GreB is a bacterial transcription elongation factor that helps backtracked RNA polymerase resume its work. The site in question is a mostly helical surface, where exposed leucines lie among polar and charged side chains, bordered by a short strand.

Target sequence: MSQEAPEPPDDTPEDEEAGEQAPFRRYLTRAGAERMHRELLQLLNEARPKVTAEVSAAAAQGDRSENAEYIYGKKRLREIDRRIRFLSKRLDTATIVTPSEQGDRSKVYFGATVTLEDEGGIRSTYQIVGSDEIDASGGRISVESPMGRALLRKALGDTVEVRRPRGEIELTLVDIRYD

Starting minibinder, 67 residues: MSPEIRRLVRRIRRAARRIARRYGLKVFAYPYASPKRGVVVIRIIFYDEETGEVLDLVLDIPTRRGQ

The structures here are predicted, and every effect comes from comparing computed interfaces, with nothing measured at the bench.

The binder lays a three-stranded sheet against the site. Its first strand runs from the target's Leu40 and Ser88, past His37, Leu91 and Ile96, to Arg30 and Thr98. The second and third strands cover the helix carrying GreB's His37, Leu41 and Leu44, while arginines on the binder's helix pair with the target's Glu7, Glu17 and Asp92. This design is the initial reference, and any mutant that improves on the reference replaces it.

D56Q, in the binder's third strand, is predicted to diminish binding. Asp56 rests against the target's Leu41, whereas the glutamine mutant cannot be placed with confidence. The lost charge or the extra length could be responsible.

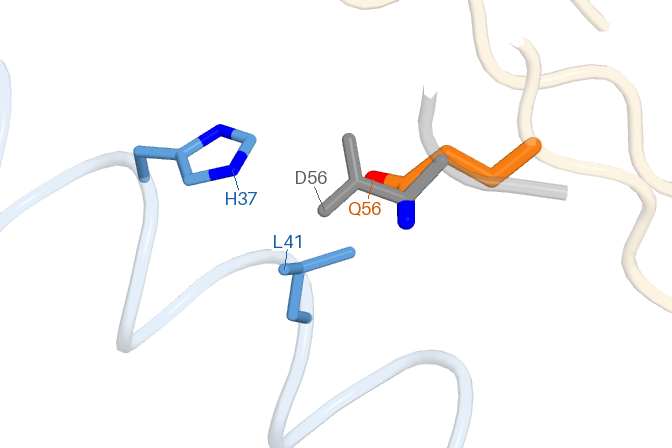
D56Q beside His37 and Leu41, with the binder's old side chain in gray, its new one in orange and the target's residues in blue. Only one of the repeated predictions is pictured each time, with dashes for its possible hydrogen bonds; only those that persist from model to model count as bonds in the text.

The first-strand mutant Y30H is predicted to bind worse. Tyr30 hydrogen-bonds to the target's His37 and packs against it, Leu91 and Ile96. Histidine yields no reliable pose, but a smaller, more polar ring is plausibly a poor fit for a spot that combines a polar partner with aliphatic ones.

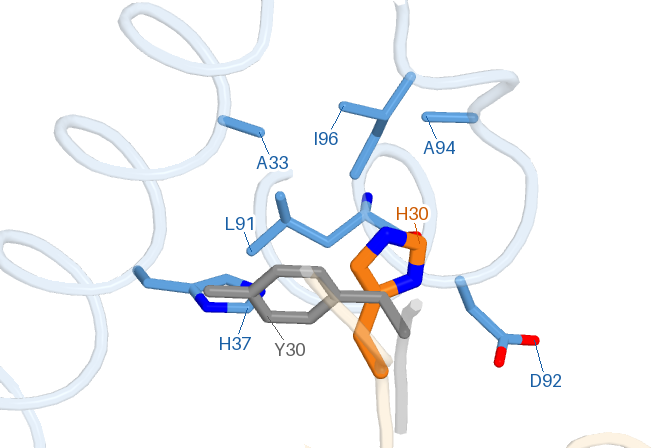
Y30H among target residues including His37, Leu91 and Ile96.

One position earlier, A29Y is predicted to destabilize the complex. Ala29 only grazes GreB's Asp92, and how the mutant docks is uncertain. There may simply be no room for a ring in place of the methyl group.

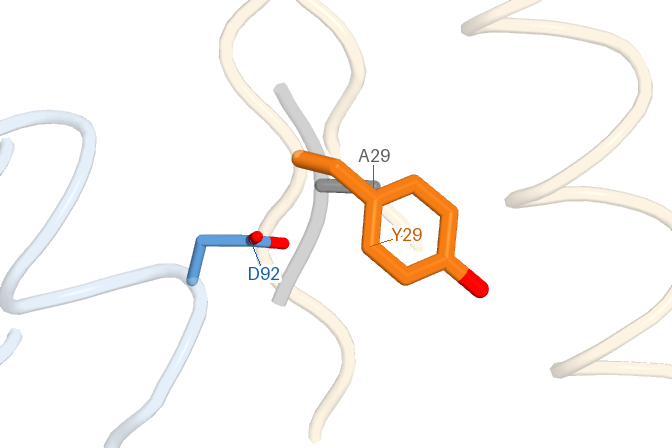
A29Y with the target's Asp92.

Y30F is predicted to diminish binding. Phenylalanine keeps the ring that lay against the target's Leu91 and Ile96 but lacks the hydroxyl to bond with His37, and no trustworthy pose emerges. Taken with the histidine mutant, this suggests the position needs both tyrosine's ring and a polar group at its tip.

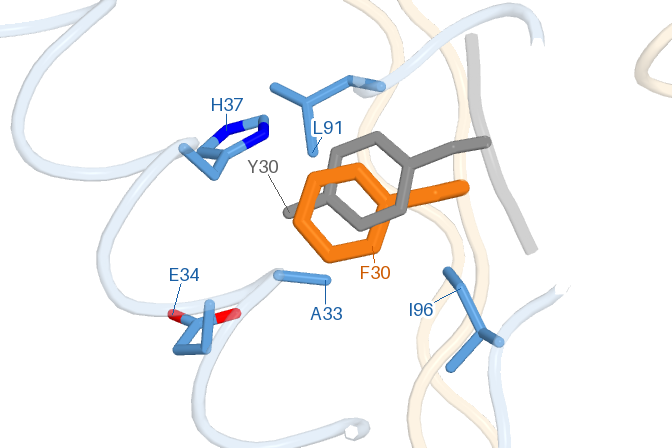
Y30F surrounded by GreB's Ala33, Glu34, His37, Leu91 and Ile96.

With P35N, in the loop after the first strand, the design is predicted to bind worse. Pro35 sits on the target's Thr98 and Glu101; the mutant's placement is unresolved. Proline restricts the backbone, so asparagine may loosen a loop that was already shaped for the surface.

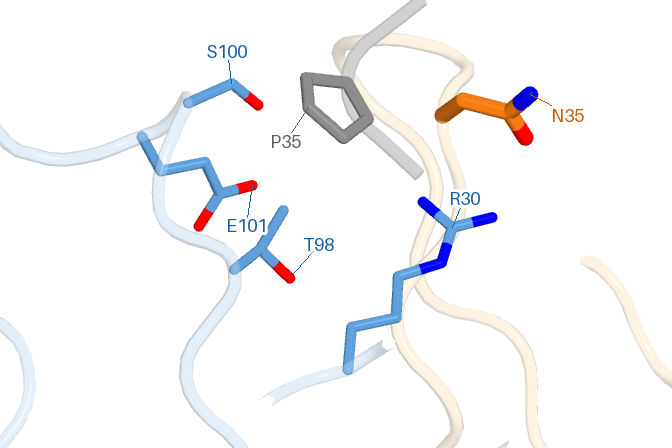
P35N laid onto the earlier design's pose, near the target's Arg30, Thr98, Ser100 and Glu101.

The swap A33Y is predicted to destabilize the complex. The binder's Ala33, in the first strand, hydrogen-bonds through its backbone to GreB's Thr98. Such a bond requires close approach, which a bulky ring might obstruct, though the mutant's geometry is too uncertain to show it.

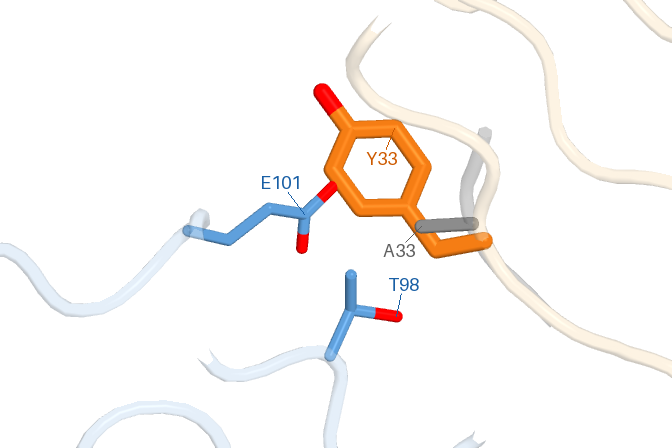
A33Y superposed on the earlier design's pose, with the target's Thr98 and Glu101.

In the second strand, Y47W is predicted to boost binding. Tyr47 contacts only the target's Leu44, while tryptophan also reaches Arg48 and Ile84. The broader indole probably buries more nonpolar surface, enough to outweigh a lost contact between the binder's Val54 and the target's Asn45. This mutant becomes the reference.

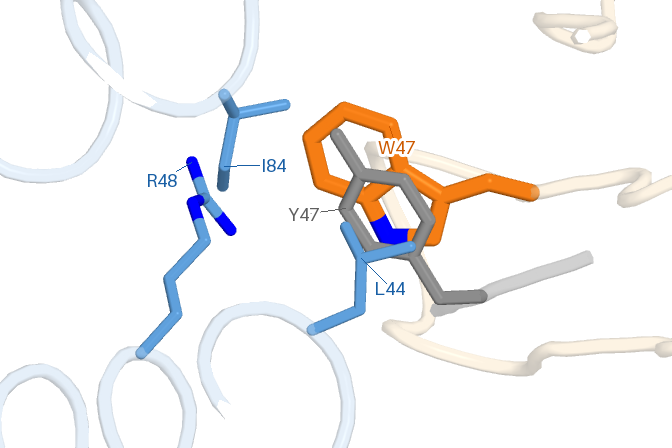
Y47W against GreB's Leu44, Arg48 and Ile84.

S34D, at the end of the first strand, is predicted to stabilize the complex greatly. Serine hardly reaches the target's Arg30, but aspartate packs against it and forms a salt bridge. Hydrogen bonds also appear elsewhere, from the binder's Ala29 backbone to GreB's Asp92 and from the binder's Asp56 to GreB's His37. A charge pair at this edge may help seat the whole sheet. The reference now carries Y47W+S34D.

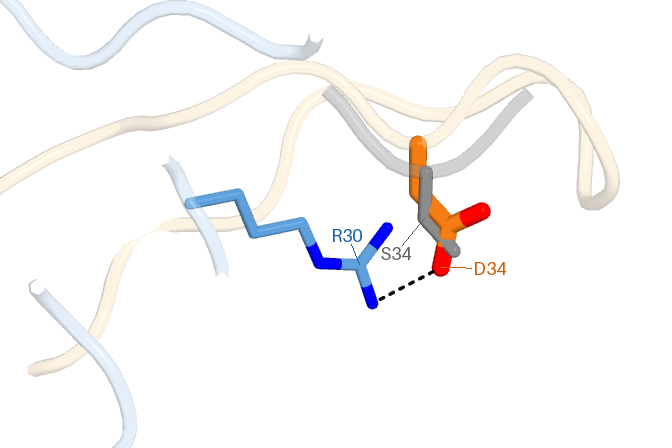
S34D next to the target's Arg30.

The second-strand mutant R43P is predicted to bind far worse. Arg43 lies against the target's His37 and hydrogen-bonds to it, whereas proline scarcely meets it. The recently gained bonds from the binder's Ala29 and Asp56 also go. Proline has no amide hydrogen for strand pairing, so the damage may extend to the sheet itself.

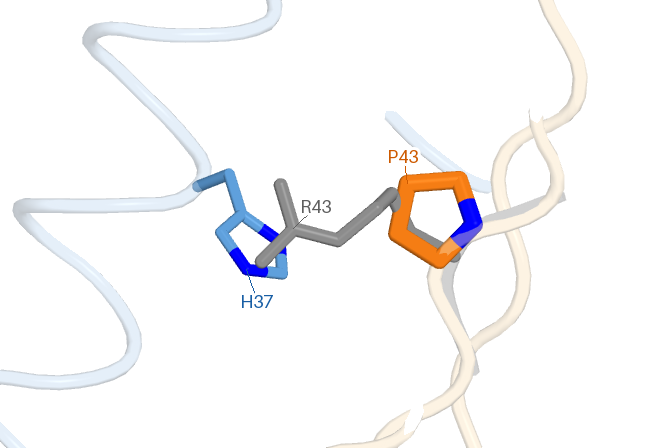
R43P by the target's His37, with the old binder laid onto the new pose.

Back in the first strand, Y32L is predicted to diminish binding sharply. Tyr32 packs on GreB's Arg30 and Ile96; leucine keeps Ile96 but trades Arg30 for Glu34. The binder also loses the backbone bonds made by Ala29 and Ala33, along with the bond from Asp56. A branched side chain seems a poor substitute for a flat ring beside the arginine.

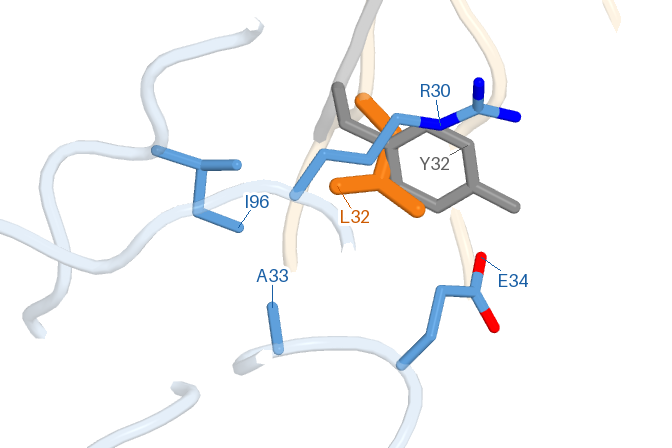
Y32L with the target's Arg30, Ala33, Glu34 and Ile96, the old binder superposed on the new pose.

Y32M is predicted to destabilize the complex severely. Methionine leaves both of tyrosine's partners and settles on the target's Ala33 and Glu34. The backbone bonds to GreB's Asp92 and Thr98 disappear, as does the packing of the binder's Ile45 on GreB's Leu40. Hydrophobicity alone is apparently insufficient here, even in a flexible side chain.

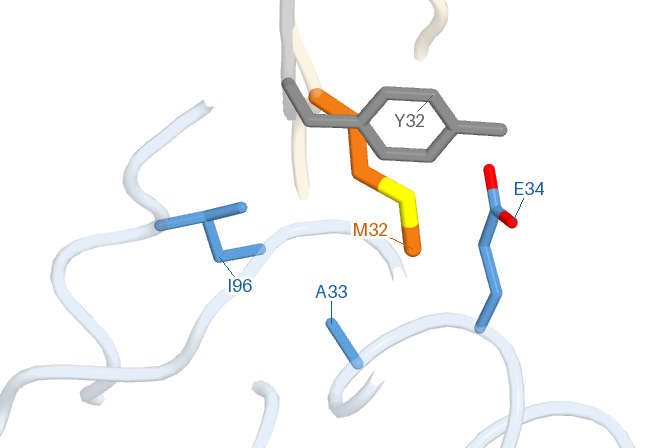
Y32M near the target's Ala33, Glu34 and Ile96, with the old binder fitted to the new pose.

With Y32E, the design is predicted to bind much worse. The ring that spanned the target's Arg30 and Ile96 is gone, and no dependable arrangement of the complex results. Glutamate could in principle pair with the arginine, but it offers little to the isoleucine and brings negative charge toward GreB's Glu34.

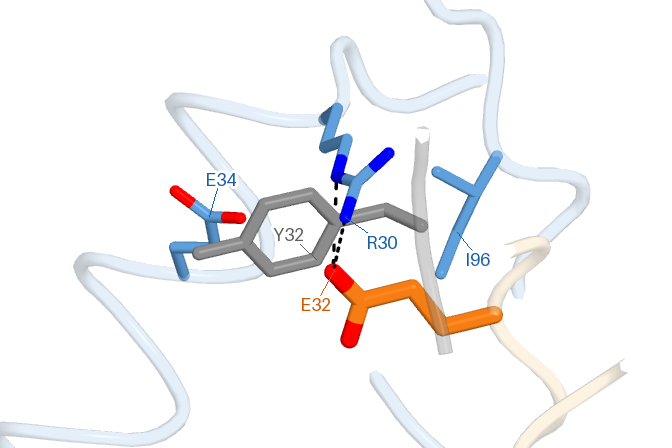
Y32E amid the target's Arg30, Glu34 and Ile96.

V54I, in the third strand, is predicted to diminish binding substantially. In the reference, Val54 touches the target's Leu44 and is back in contact with Asn45; isoleucine keeps only Leu44. The binder's Ile45 and Asp56 come off GreB's Leu40 and Leu41, respectively, and the Ala29 backbone bond is lost. One added carbon may be enough to wedge apart closely fitted surfaces.

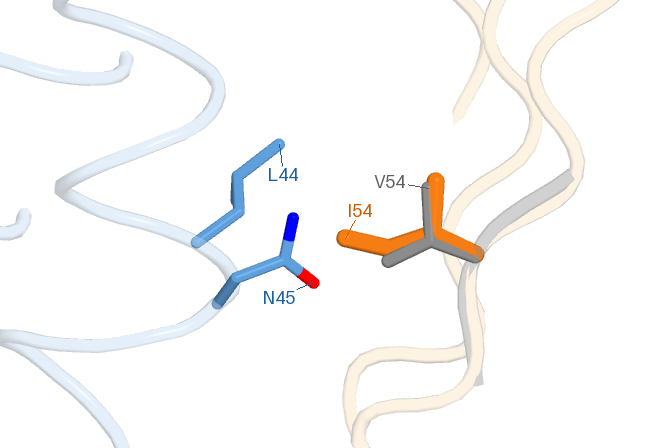
V54I beside the target's Leu44 and Asn45, the old binder overlaid on the new pose.

The first-strand swap F28V is predicted to stabilize the complex. Phenylalanine lies on the target's Leu40 and Ser88, while valine keeps Ser88 and exchanges Leu40 for Leu91 and Asp92. Valine is compact and favors strand geometry, which may let the sheet fit this helix better. The gain comes despite losing the binder's Ala29 backbone bond and Trp47's contact with GreB's Arg48. The reference becomes Y47W+S34D+F28V.

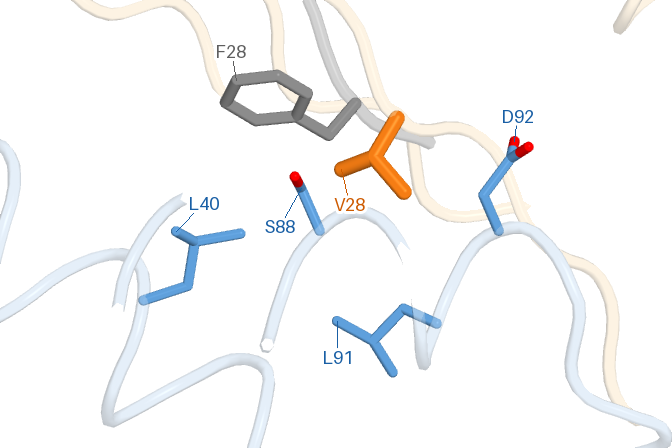
F28V among GreB's Leu40, Ser88, Leu91 and Asp92.

A33S is predicted to leave binding essentially unchanged. Serine preserves the backbone bond to the target's Thr98 and adds a hydrogen bond to Glu101. That new bond may merely replace ones both groups would make with water. The reference keeps alanine.

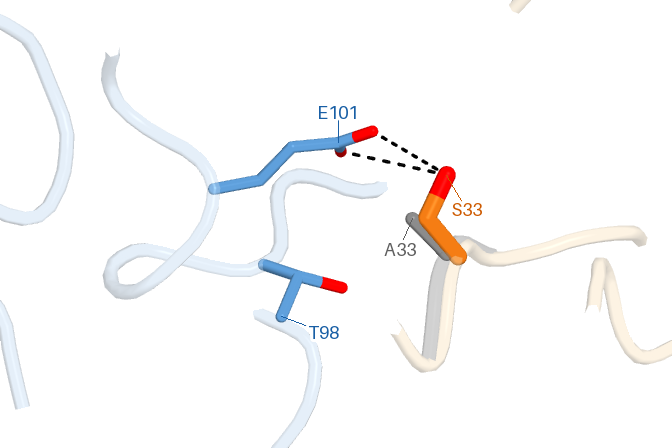
A33S with the target's Thr98 and Glu101.

Y32E, now made in the background containing Val28, is predicted to bind worse. Glutamate forms a salt bridge with the target's Arg30, but gives up tyrosine's contact with Ile96 and sits close to the like-charged Glu34. The binder shifts, and its Asp56 no longer bonds to GreB's His37. The charge pair seemingly cannot repay the lost packing and nearby repulsion.

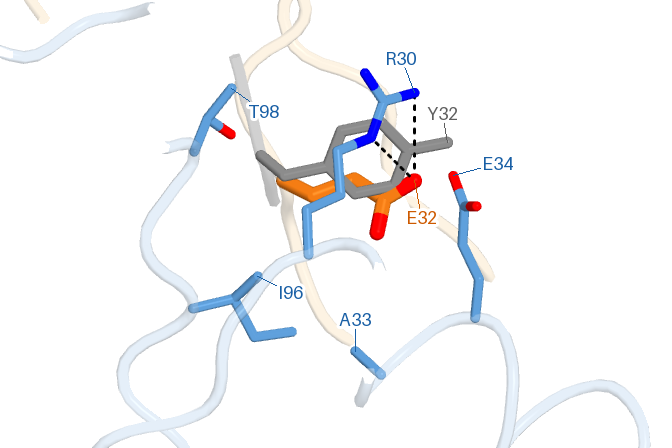
Y32E alongside the target's Arg30, Ala33, Glu34, Ile96 and Thr98.

The mutant D56P is predicted to bind about as well as the reference, and is not carried forward. Asp56 bonds to the target's His37 and packs on Leu41, while proline only brushes Leu41. The binder's Arg43 loses its hydrogen bond to His37 as well. The contacts do not explain why these losses cost so little.

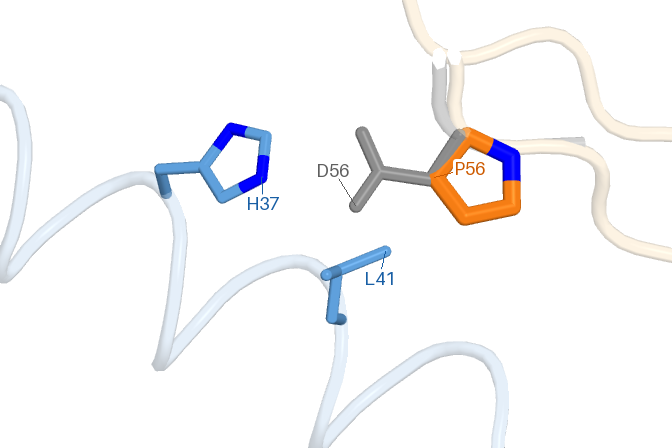
D56P near GreB's His37 and Leu41.

For P31V, in the first strand, the predicted stability of the complex is about the same. Both proline and valine make only glancing contact with the target's Ile96, consistent with a peripheral position. The binder's Ala29 regains its backbone bond to GreB's Asp92 without evident benefit, and the reference stands.

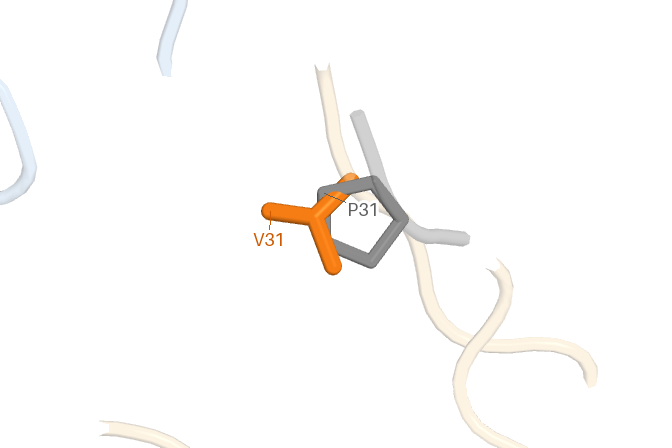
P31V, with no target residue close enough to be drawn.

The best design overall is Y47W+S34D+F28V, which has a confidently modelled interface and is predicted to bind far better than the start.

Its sequence: MSPEIRRLVRRIRRAARRIARRYGLKVVAYPYADPKRGVVVIRIIFWDEETGEVLDLVLDIPTRRGQ

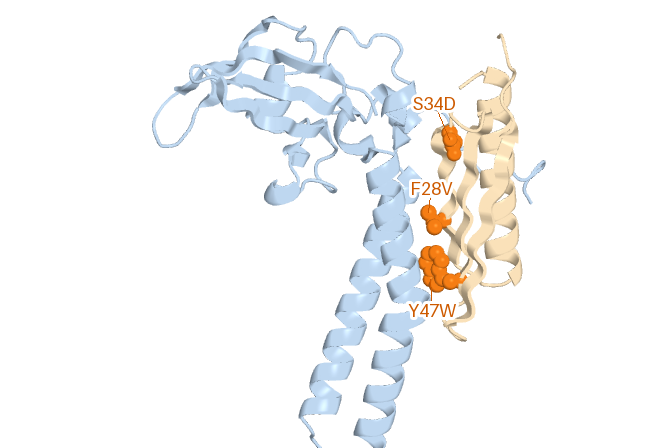
The whole final complex, with GreB in pale blue, the binder in pale orange and the side chains that differ from the start as orange spheres.

The predictions favor a sheet that fits closely against GreB's helices, with two tyrosines on its first strand. The binder's Tyr30 supplies a ring for the target's Leu91 and Ile96 and a hydroxyl for His37, and its Tyr32 spans the target's Arg30 and Ile96. Every replacement tried at either position is predicted to diminish binding. An acidic partner for GreB's Arg30 gives the largest predicted gain, provided it comes from binder position 34 and leaves Tyr32 in place.

Around the target's leucines, the preferred size depends on the binder position: a broad tryptophan at 47 to cover GreB's Leu44 and Ile84, but compact valines at 28 and 54, with Ile45 lying on the target's Leu40 and Leu41. Binder position 33 does best with a small residue, alanine or serine, whose backbone can reach GreB's Thr98, and proline is preferred to asparagine at 35.

The predictions argue against tyrosine at binder positions 29 and 33, isoleucine at 54 and proline in place of Arg43. Position 56 is less clear, since glutamine is disfavored in the starting design and proline tolerated in the improved one. Individual hydrogen bonds can come and go with little computed effect, so matching shape and placing charge well appear to matter more on this surface than adding another polar contact.